# Side-chain swaps in an antibody against a PepSY-like protein

The target is a beta-lactamase-inhibitor-like, PepSY-like domain-containing protein from *Flavihumibacter petaseus*, possibly just one domain of it. The modelled site spans several strands and the neighbouring loops and helical turns.

Target sequence: MQACSQDTEIDLKESDVPPDVVAAFKGKHPTARNVEWEAEKKGGQFYFEADFEEDSLELEVKLAPDGSFLK

Starting antibody Fv: VH: QVQLQESGPGLVKPSQTLSLTCSFSGFSLDSPGNRVGWIRQPSGKGLEWLAHIDSDDDKTYNPSLKSRLTISKDTSKNQVSLKITSVTAADTAVYFCARDNFIIGALADWGQGTLVTVSS VL: DIQMTQSTSSLSASVGDRVTITCRASQDIIGVLSWYQQKPGKAVKLLIYYARYLQSGVPSRFSGSGSGTDYTLTISSLQQEDFATYFCLQALDFRETFGQGTKLEIK

The two are predicted to dock like this:
């Protein structure tokens, strides 16, 4: 029925992302390229998502606002 | 600058419908990342969140009040409205509207509030 | 439903004191917590978002910390204008919930 009515997803510039989240990401993925950030509120959870390239792979990770990585 | 102002009837009789309007400036509900929400505070009590509406017309309601609440927007007028049906004395409160900034996950800007009293 | 608890309803302190106000969530809210100041006759003011980031225009004596379920607001050197009620808010899920509030009285 309504697929996305409860979910919110917003593209962000890196400057909009909390500094500790950016730092945690760069610490774990220092060679990441073409990083695209989103803020996402889905299914009662909020997180930041980075979509990026590393070692010729397209990858994504999710981080909580406190900088911890989520599954 | 961002400003929000509530308007309401002041006094409402029990069993009637309470109608509130939030008029705002300095931001648009057409822009993603903004929501407008309603919060109330009975005298001497804490704050109770009531509802939000966002740019996609997605609406979220406090579950304990959901059957009595209706939120709507008029984006061309920069207004958001809240209706509460079947009011009782428990609905007497100061009613605030606020801009909910999704990017920072917080109610960034608040109106001054408007008192609504439910009395016979 | 995520419950927010501010265990202290009222707190008295003197100008210059360091004041700490606590807020506890019924479950992990992963830092999606904000702090607000309410003074009589004034609009409610956002102080801290995402647990620890200072909102623009807020004096640097205010700071926030915490993670998981336990969060704190600290005023490092209390000023006369800091007399107010302080609320925390979680915004992790689609329903937002406030703590009960902590009234700070200045002697």
């Amino acid at each position: 029925m309504q697929a996305c009515s409860q979910d919110t997803e917003i593209d962000l510039k890196e400057s909009d992302v909390p500094p500790d989240v950016v730092a945690a990401f760069k610490g774990k993925h220092p060679t990441a390229r073409n990083v695209e950030w989103e803020a996402e509120k889905k299914g009662g959870q909020f997180y930041f998502e980075a979509d990026f390239e590393e070692d010729s792979l397209e990858l994504e990770v999710k981080l909580a606002p406190d900088g911890s990585f989520l599954k | 600058q961002v400003q929000l102002q509530e308007s309401g009837p002041g006094l409402v009789k029990p069993s009637q419908t309470l109608s509130l309007t939030c008029s705002f400036s300095g931001f648009s509900l057409d822009s993603p990342g903004n929501r407008v929400g309603w919060i109330r505070q009975p005298s001497g009590k804490g704050l109770e969140w009531l509802a939000h509406i966002d740019s996609d017309d997605d609406k979220t309601y406090n579950p304990s009040l959901k059957s009595r609440l209706t939120i709507s927007k008029d984006t061309s007028k920069n207004q958001v409205s809240l209706k509460i049906t079947s009011v009782t004395a428990a609905d007497t409160a100061v009613y605030f509207c606020a801009r909910d900034n999704f990017i920072i996950g917080a109610l960034a800007d608040w109106g001054q509030g408007t008192l609504v009293t439910v009395s016979s | 439903d995520i419950q927010m608890t501010q265990s202290t309803s009222s707190l008295s302190a003197s100008v210059g004191d360091r004041v700490t106000i606590t807020c506890r969530a019924s479950q992990d809210i992963i830092g999606v917590l904000s702090w607000y100041q309410q003074k009589p006759g004034k609009a409610v003011k956002l102080l801290i978002y995402y647990a620890r980031y200072l909102q623009s225009g807020v004096p640097s004596r205010f700071s926030g910390s915490g993670s998981g379920t336990d969060y704190t607001l600290t005023i490092s050197s209390l000023q006369q204008e800091d007399f107010a009620t302080y609320f925390c808010l979680q915004a992790l899920d689609f329903r937002e919930t406030f703590g009960q509030g902590t009234k700070l009285e200045i002697k």

All structures and binding effects here were computed, and none was measured experimentally. Antibody residues are marked HC (heavy chain) or LC (light chain) and numbered sequentially along each chain; unmarked residues are the target's. Each mutant was compared with its parent, the best design up to that point.

## LC R52→K / LC D93→N

LC R52 formed a salt bridge with D20, while LC D93 grazed K41 and G44. The mutant scored level with the parent and was set aside. Lysine preserved the bridge. Hydrogen bonds gained with K41 and Q6 may have offset one lost between LC Y53 and D20.

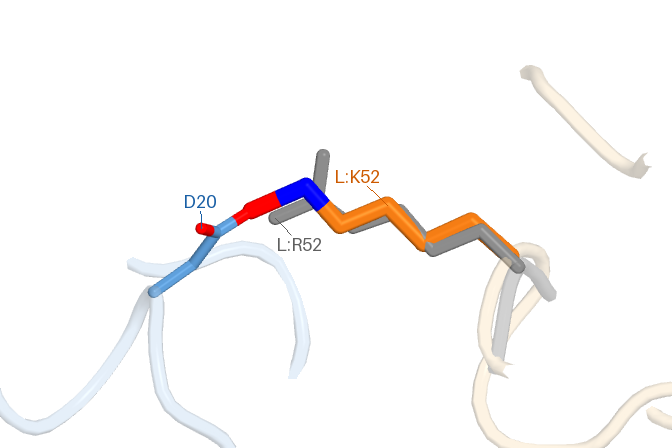
LC R52→K beside D20, with the old side chain gray, the new one orange and target residues blue. Each close-up shows one of several predicted models, with close polar atoms joined by dashes; only those that persist from model to model count as bonds in the text.

## LC I30→Y

LC I30, in CDR-L1, rested against A64 and P65. The swap was predicted to boost binding and was kept. Tyrosine touched A64 and L70, and LC L92 gained a backbone hydrogen bond with F46. The ring's longer reach probably suited this hydrophobic patch.

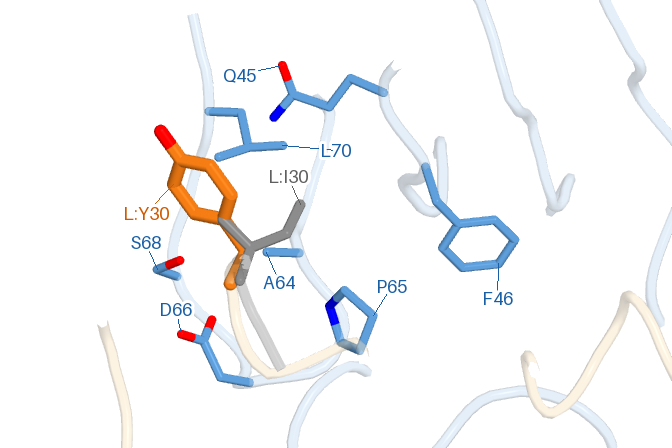
LC I30→Y near A64, P65 and L70.

## HC F102→Q / LC Y30→D

HC F102, in CDR-H3, nestled among T8, I10, A39, E40, K41 and F46; LC Y30 covered A64 and L70. The mutant scored far below the parent and was dropped. It could not be placed reliably on the target, plausibly because polar groups had replaced both rings.

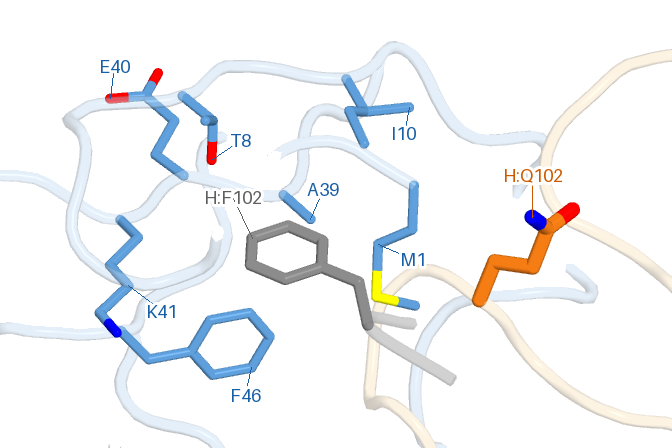
HC F102→Q with T8, I10, A39 and F46.

## HC D58→N / HC I103→R

HC D58 touched Q6, and HC I103 lay against I10 and L12. A predicted gain made this mutant the parent. Asparagine still met Q6, while arginine kept isoleucine's contacts and added a salt bridge to D16. LC E96 also paired with K41. Arginine's hydrocarbon stem and charged tip seemed well matched here, though neither swap was tested alone.

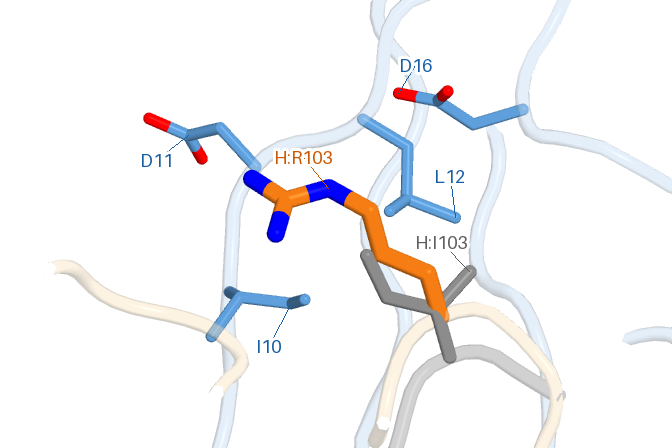
HC I103→R near I10, L12 and D16.

## HC R103→L / LC D93→S

HC R103 spanned I10, L12 and D16, and LC D93 hydrogen-bonded to K41 through its backbone. The predicted loss was large, so the parent stayed. Serine retained the backbone bond, but leucine reached only L12, making arginine's removal the likelier cause.

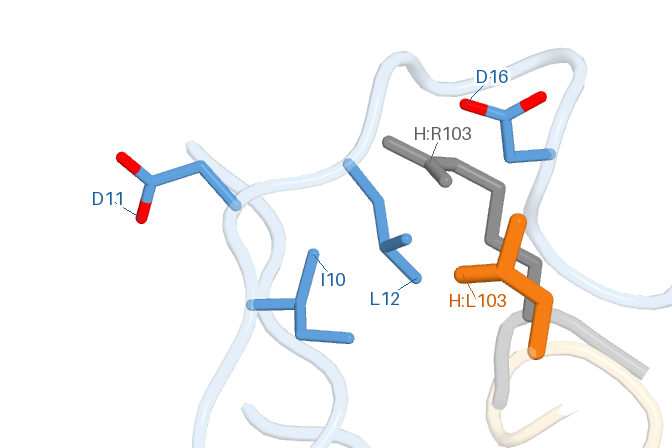
HC R103→L near I10, L12 and D16.

## LC G31→R / LC F94→L

LC G31 brushed P65 and D66, while LC F94 lay across Q6, D7, K41 and G44. The pair was predicted to diminish binding and was discarded. Arginine bridged to D20, but leucine held only G44, and LC Y30 left L70. The lost packing apparently outweighed the new charge pair.

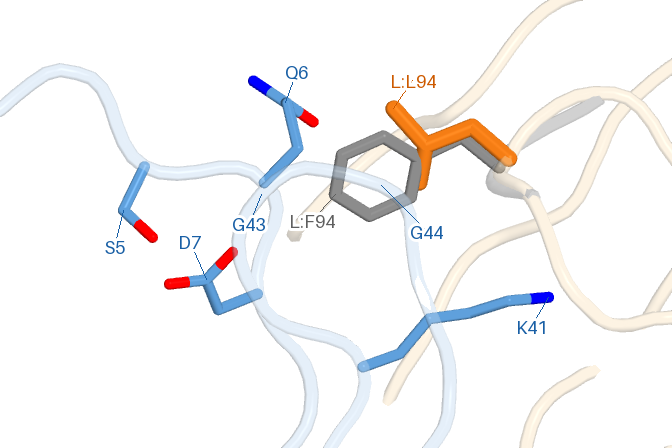
LC F94→L among Q6, D7, K41 and G44.

## HC R103→K / LC Y53→T

HC R103 bridged to D16; LC Y53, in CDR-L2, leaned on P18 and P19 and hydrogen-bonded to D20. By the model, this mutant was far less likely to bind, and it was rejected. Lysine reproduced arginine's contacts, whereas threonine made no lasting ones, which pointed to the missing tyrosine.

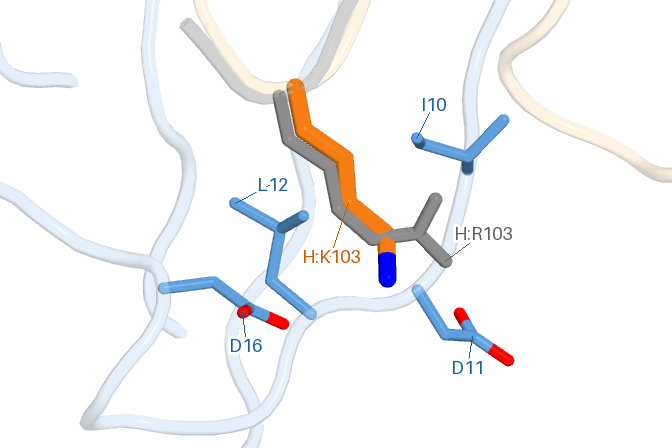
HC R103→K beside I10, L12 and D16.

## HC Y61→L / LC L92→Y

HC Y61 touched C4, while LC L92 met Q45 and shared a backbone hydrogen bond with F46. Predicted binding hardly changed, and the parent remained. HC L61 formed a backbone bond with C4, and LC Y92 added packing against F46. These effects may have been small or cancelled out.

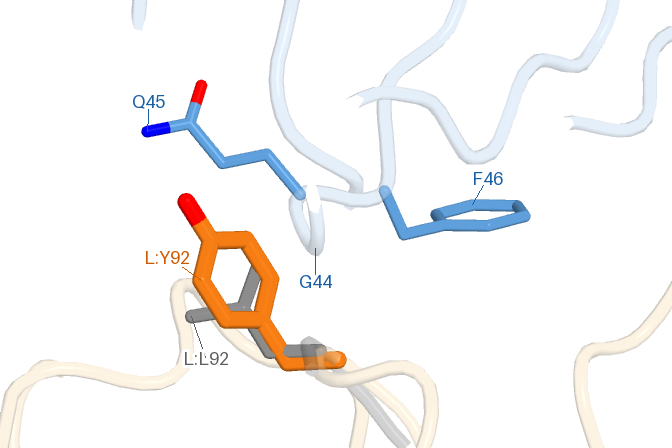
LC L92→Y beside G44, Q45 and F46.

## LC L92→F

LC L92, next to Q45 and F46, was now replaced alone. The mutant scored below the parent and was not kept. Phenylalanine retained leucine's interactions and added packing against F46, so the contacts did not explain the result.

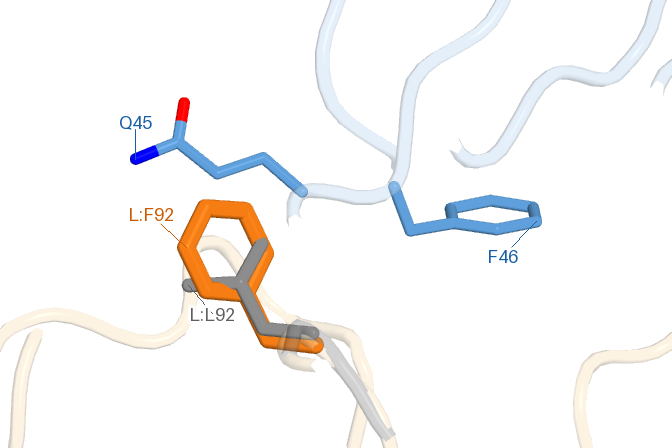
LC L92→F beside Q45 and F46.

## HC F102→L / HC R103→M

HC F102 lay across the target's strands, and HC R103 paired with D16. The swaps were predicted to destabilize the complex and were dropped. Leucine picked up E9 but lost A39, E40 and K41; methionine touched D16 but had no charge to pair with it. Either change could have been responsible.

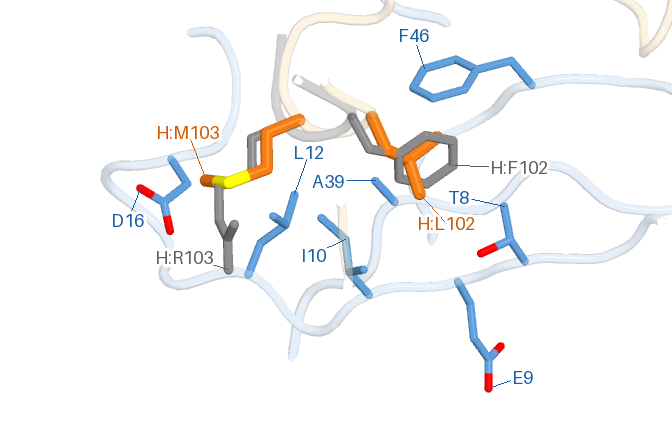
HC F102→L / HC R103→M with I10, L12, D16 and F46.

## HC N58→F / LC G31→Q

HC N58 contacted Q6, and LC G31 skimmed P65 and D66. A large predicted loss left the parent in place. Phenylalanine still met Q6 and glutamine reached D66, but LC Y30 lost L70 and LC Y53 lost its hydrogen bonds to D20. Added bulk at LC 31 may have displaced these neighbours.

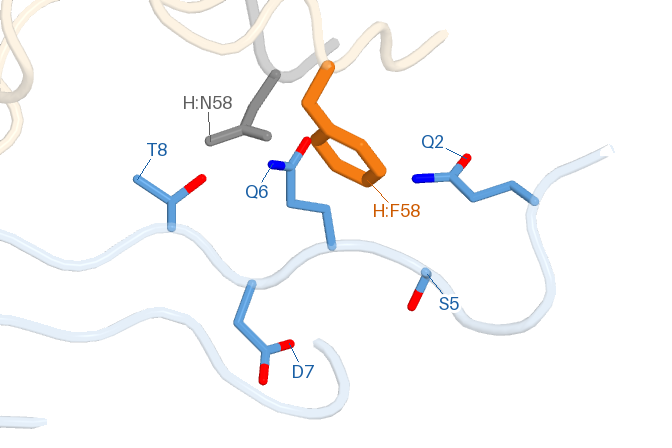
HC N58→F near Q6, D7 and T8.

## HC D54→W / LC R52→K

HC D54, in CDR-H2, scarcely reached T8, while LC R52 bridged to D20. This mutant scored above the parent and replaced it. Tryptophan settled against T8 and I10, and lysine kept the bridge, although LC Y53 lost a hydrogen bond to D20. The broad indole ring was the likelier contributor, since the lysine swap had earlier appeared in a neutral pair.

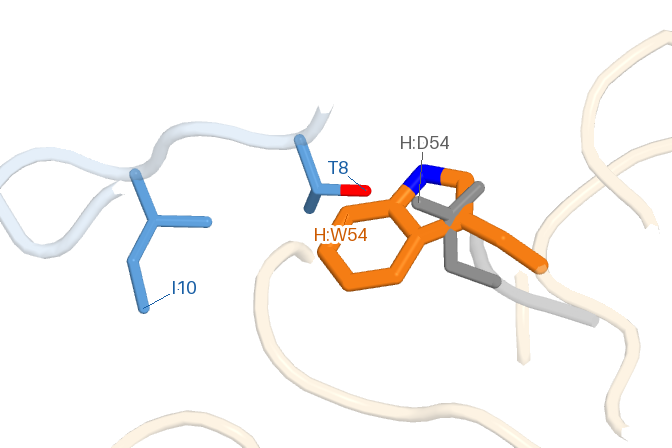
HC D54→W beside T8 and I10.

## HC F102→E / LC Y30→V

HC F102 still covered the strands, and LC Y30 touched A64 and L70. The swaps were predicted to diminish binding, and neither was retained. Glutamate contacted only I10, and valine fell short of L70. Both probably covered too little surface, and a carboxylate is costly to bury.

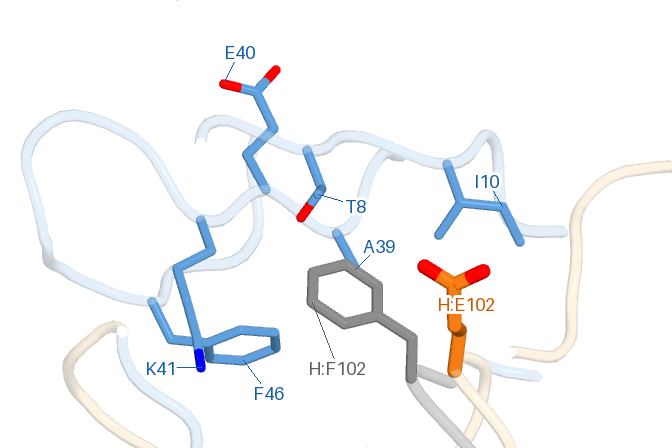
HC F102→E among T8, I10, E40 and F46.

## HC G105→A / LC Y50→F

HC G105 had no persistent contact; LC Y50 sat against P18, F46, F48 and P65. Together the swaps were predicted to stabilize the complex, and both were carried forward. Alanine's methyl group reached F46, and phenylalanine kept tyrosine's contacts. Filling a gap, removing a hydroxyl from nonpolar surroundings, or both may have helped.

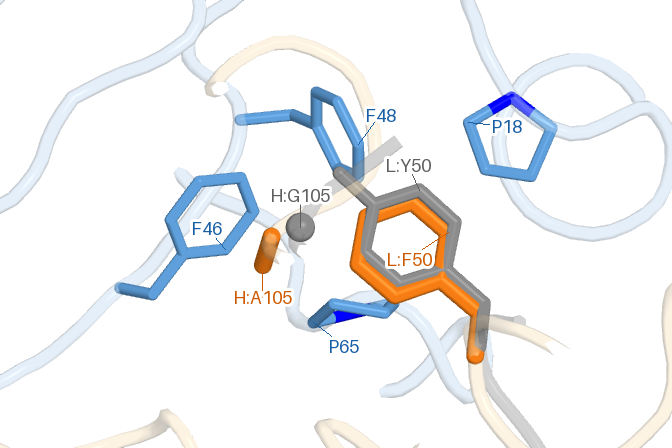
HC G105→A / LC Y50→F with P18, F46, F48 and P65.

## LC G31→L / LC A91→I

LC G31 lightly touched P65 and D66, and the backbone of LC A91 hydrogen-bonded to K41. The mutant scored far below the parent and was discarded. Leucine pressed against P65 and D66, but isoleucine lost K41, and HC N58 lost hydrogen bonds to D7 and T8. The extra bulk may have shifted the whole interface.

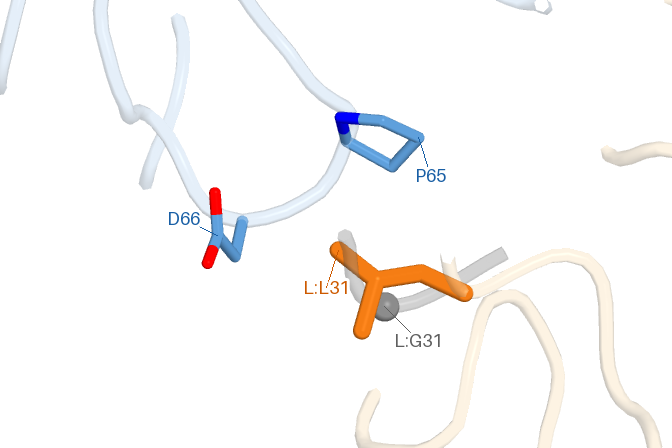
LC G31→L beside P65 and D66.

## HC P32→G

HC P32, in CDR-H1, rested on I10. There was no clear predicted gain or loss, so proline stayed. Glycine gave up the contact, suggesting that it contributed little.

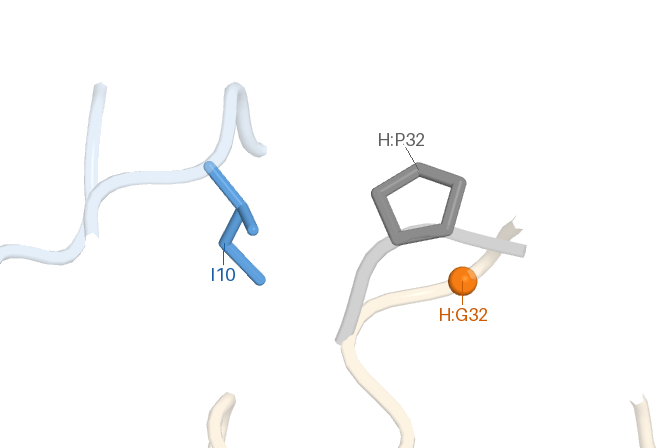
HC P32→G near I10.

## LC D93→E

LC D93, in CDR-L3, hydrogen-bonded to K41. The mutant scored about even with the parent, which was retained. Glutamate made the same bond through its backbone, probably explaining why side-chain length mattered little.

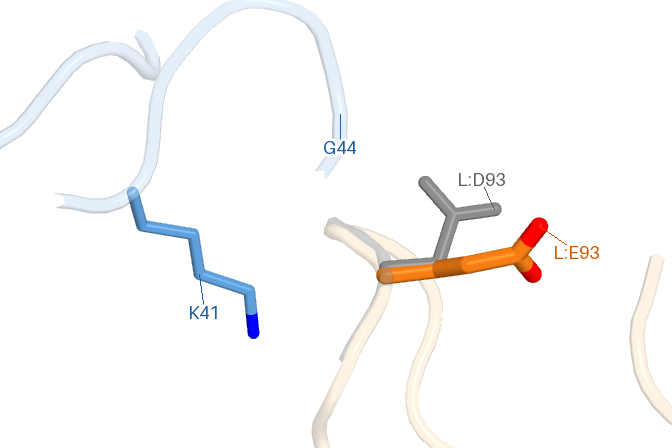
LC D93→E near K41 and G44.

## What the predictions favor

The best design combined HC D54→W / D58→N / I103→R / G105→A with LC I30→Y / Y50→F / R52→K. It scored far above the starting antibody, and its interface was predicted with confidence.

Final sequence: VH: QVQLQESGPGLVKPSQTLSLTCSFSGFSLDSPGNRVGWIRQPSGKGLEWLAHIWSDDNKTYNPSLKSRLTISKDTSKNQVSLKITSVTAADTAVYFCARDNFRIAALADWGQGTLVTVSS VL: DIQMTQSTSSLSASVGDRVTITCRASQDIYGVLSWYQQKPGKAVKLLIYFAKYLQSGVPSRFSGSGSGTDYTLTISSLQQEDFATYFCLQALDFRETFGQGTKLEIK

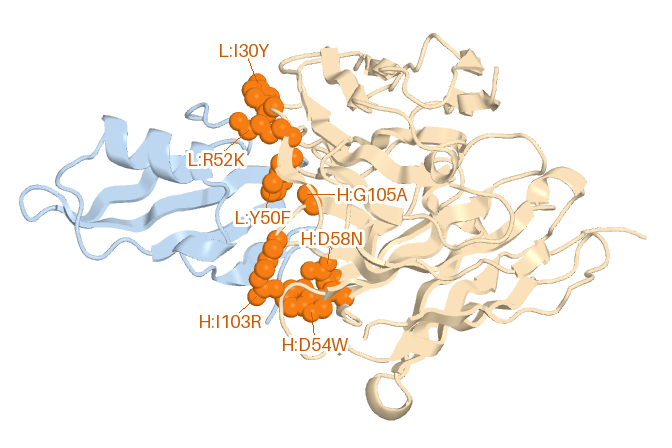
The final complex, with the target pale blue, the antibody pale orange and side chains changed from the start as orange spheres.

The predictions favored broad aromatic coverage: HC F102 and HC W54 on the strands around I10, LC F50 by F46 and F48, LC Y53 by P18 and P19, LC Y30 reaching L70, and LC F94 over the turn following K41. Positive side chains suited the acidic residues, with HC R103 facing D16 and lysine or arginine at LC 52 facing D20, while LC E96 paired with K41.

Small residues were favored at HC 105, LC 31 and LC 91, whereas HC 32 and LC 93 allowed some variation. Because most swaps came in pairs, these assignments remain largely inferences. By the model, the changes to avoid were shrinking the contacting rings, removing the charge at HC 103, enlarging LC 31 or LC 91, and placing phenylalanine at LC 92.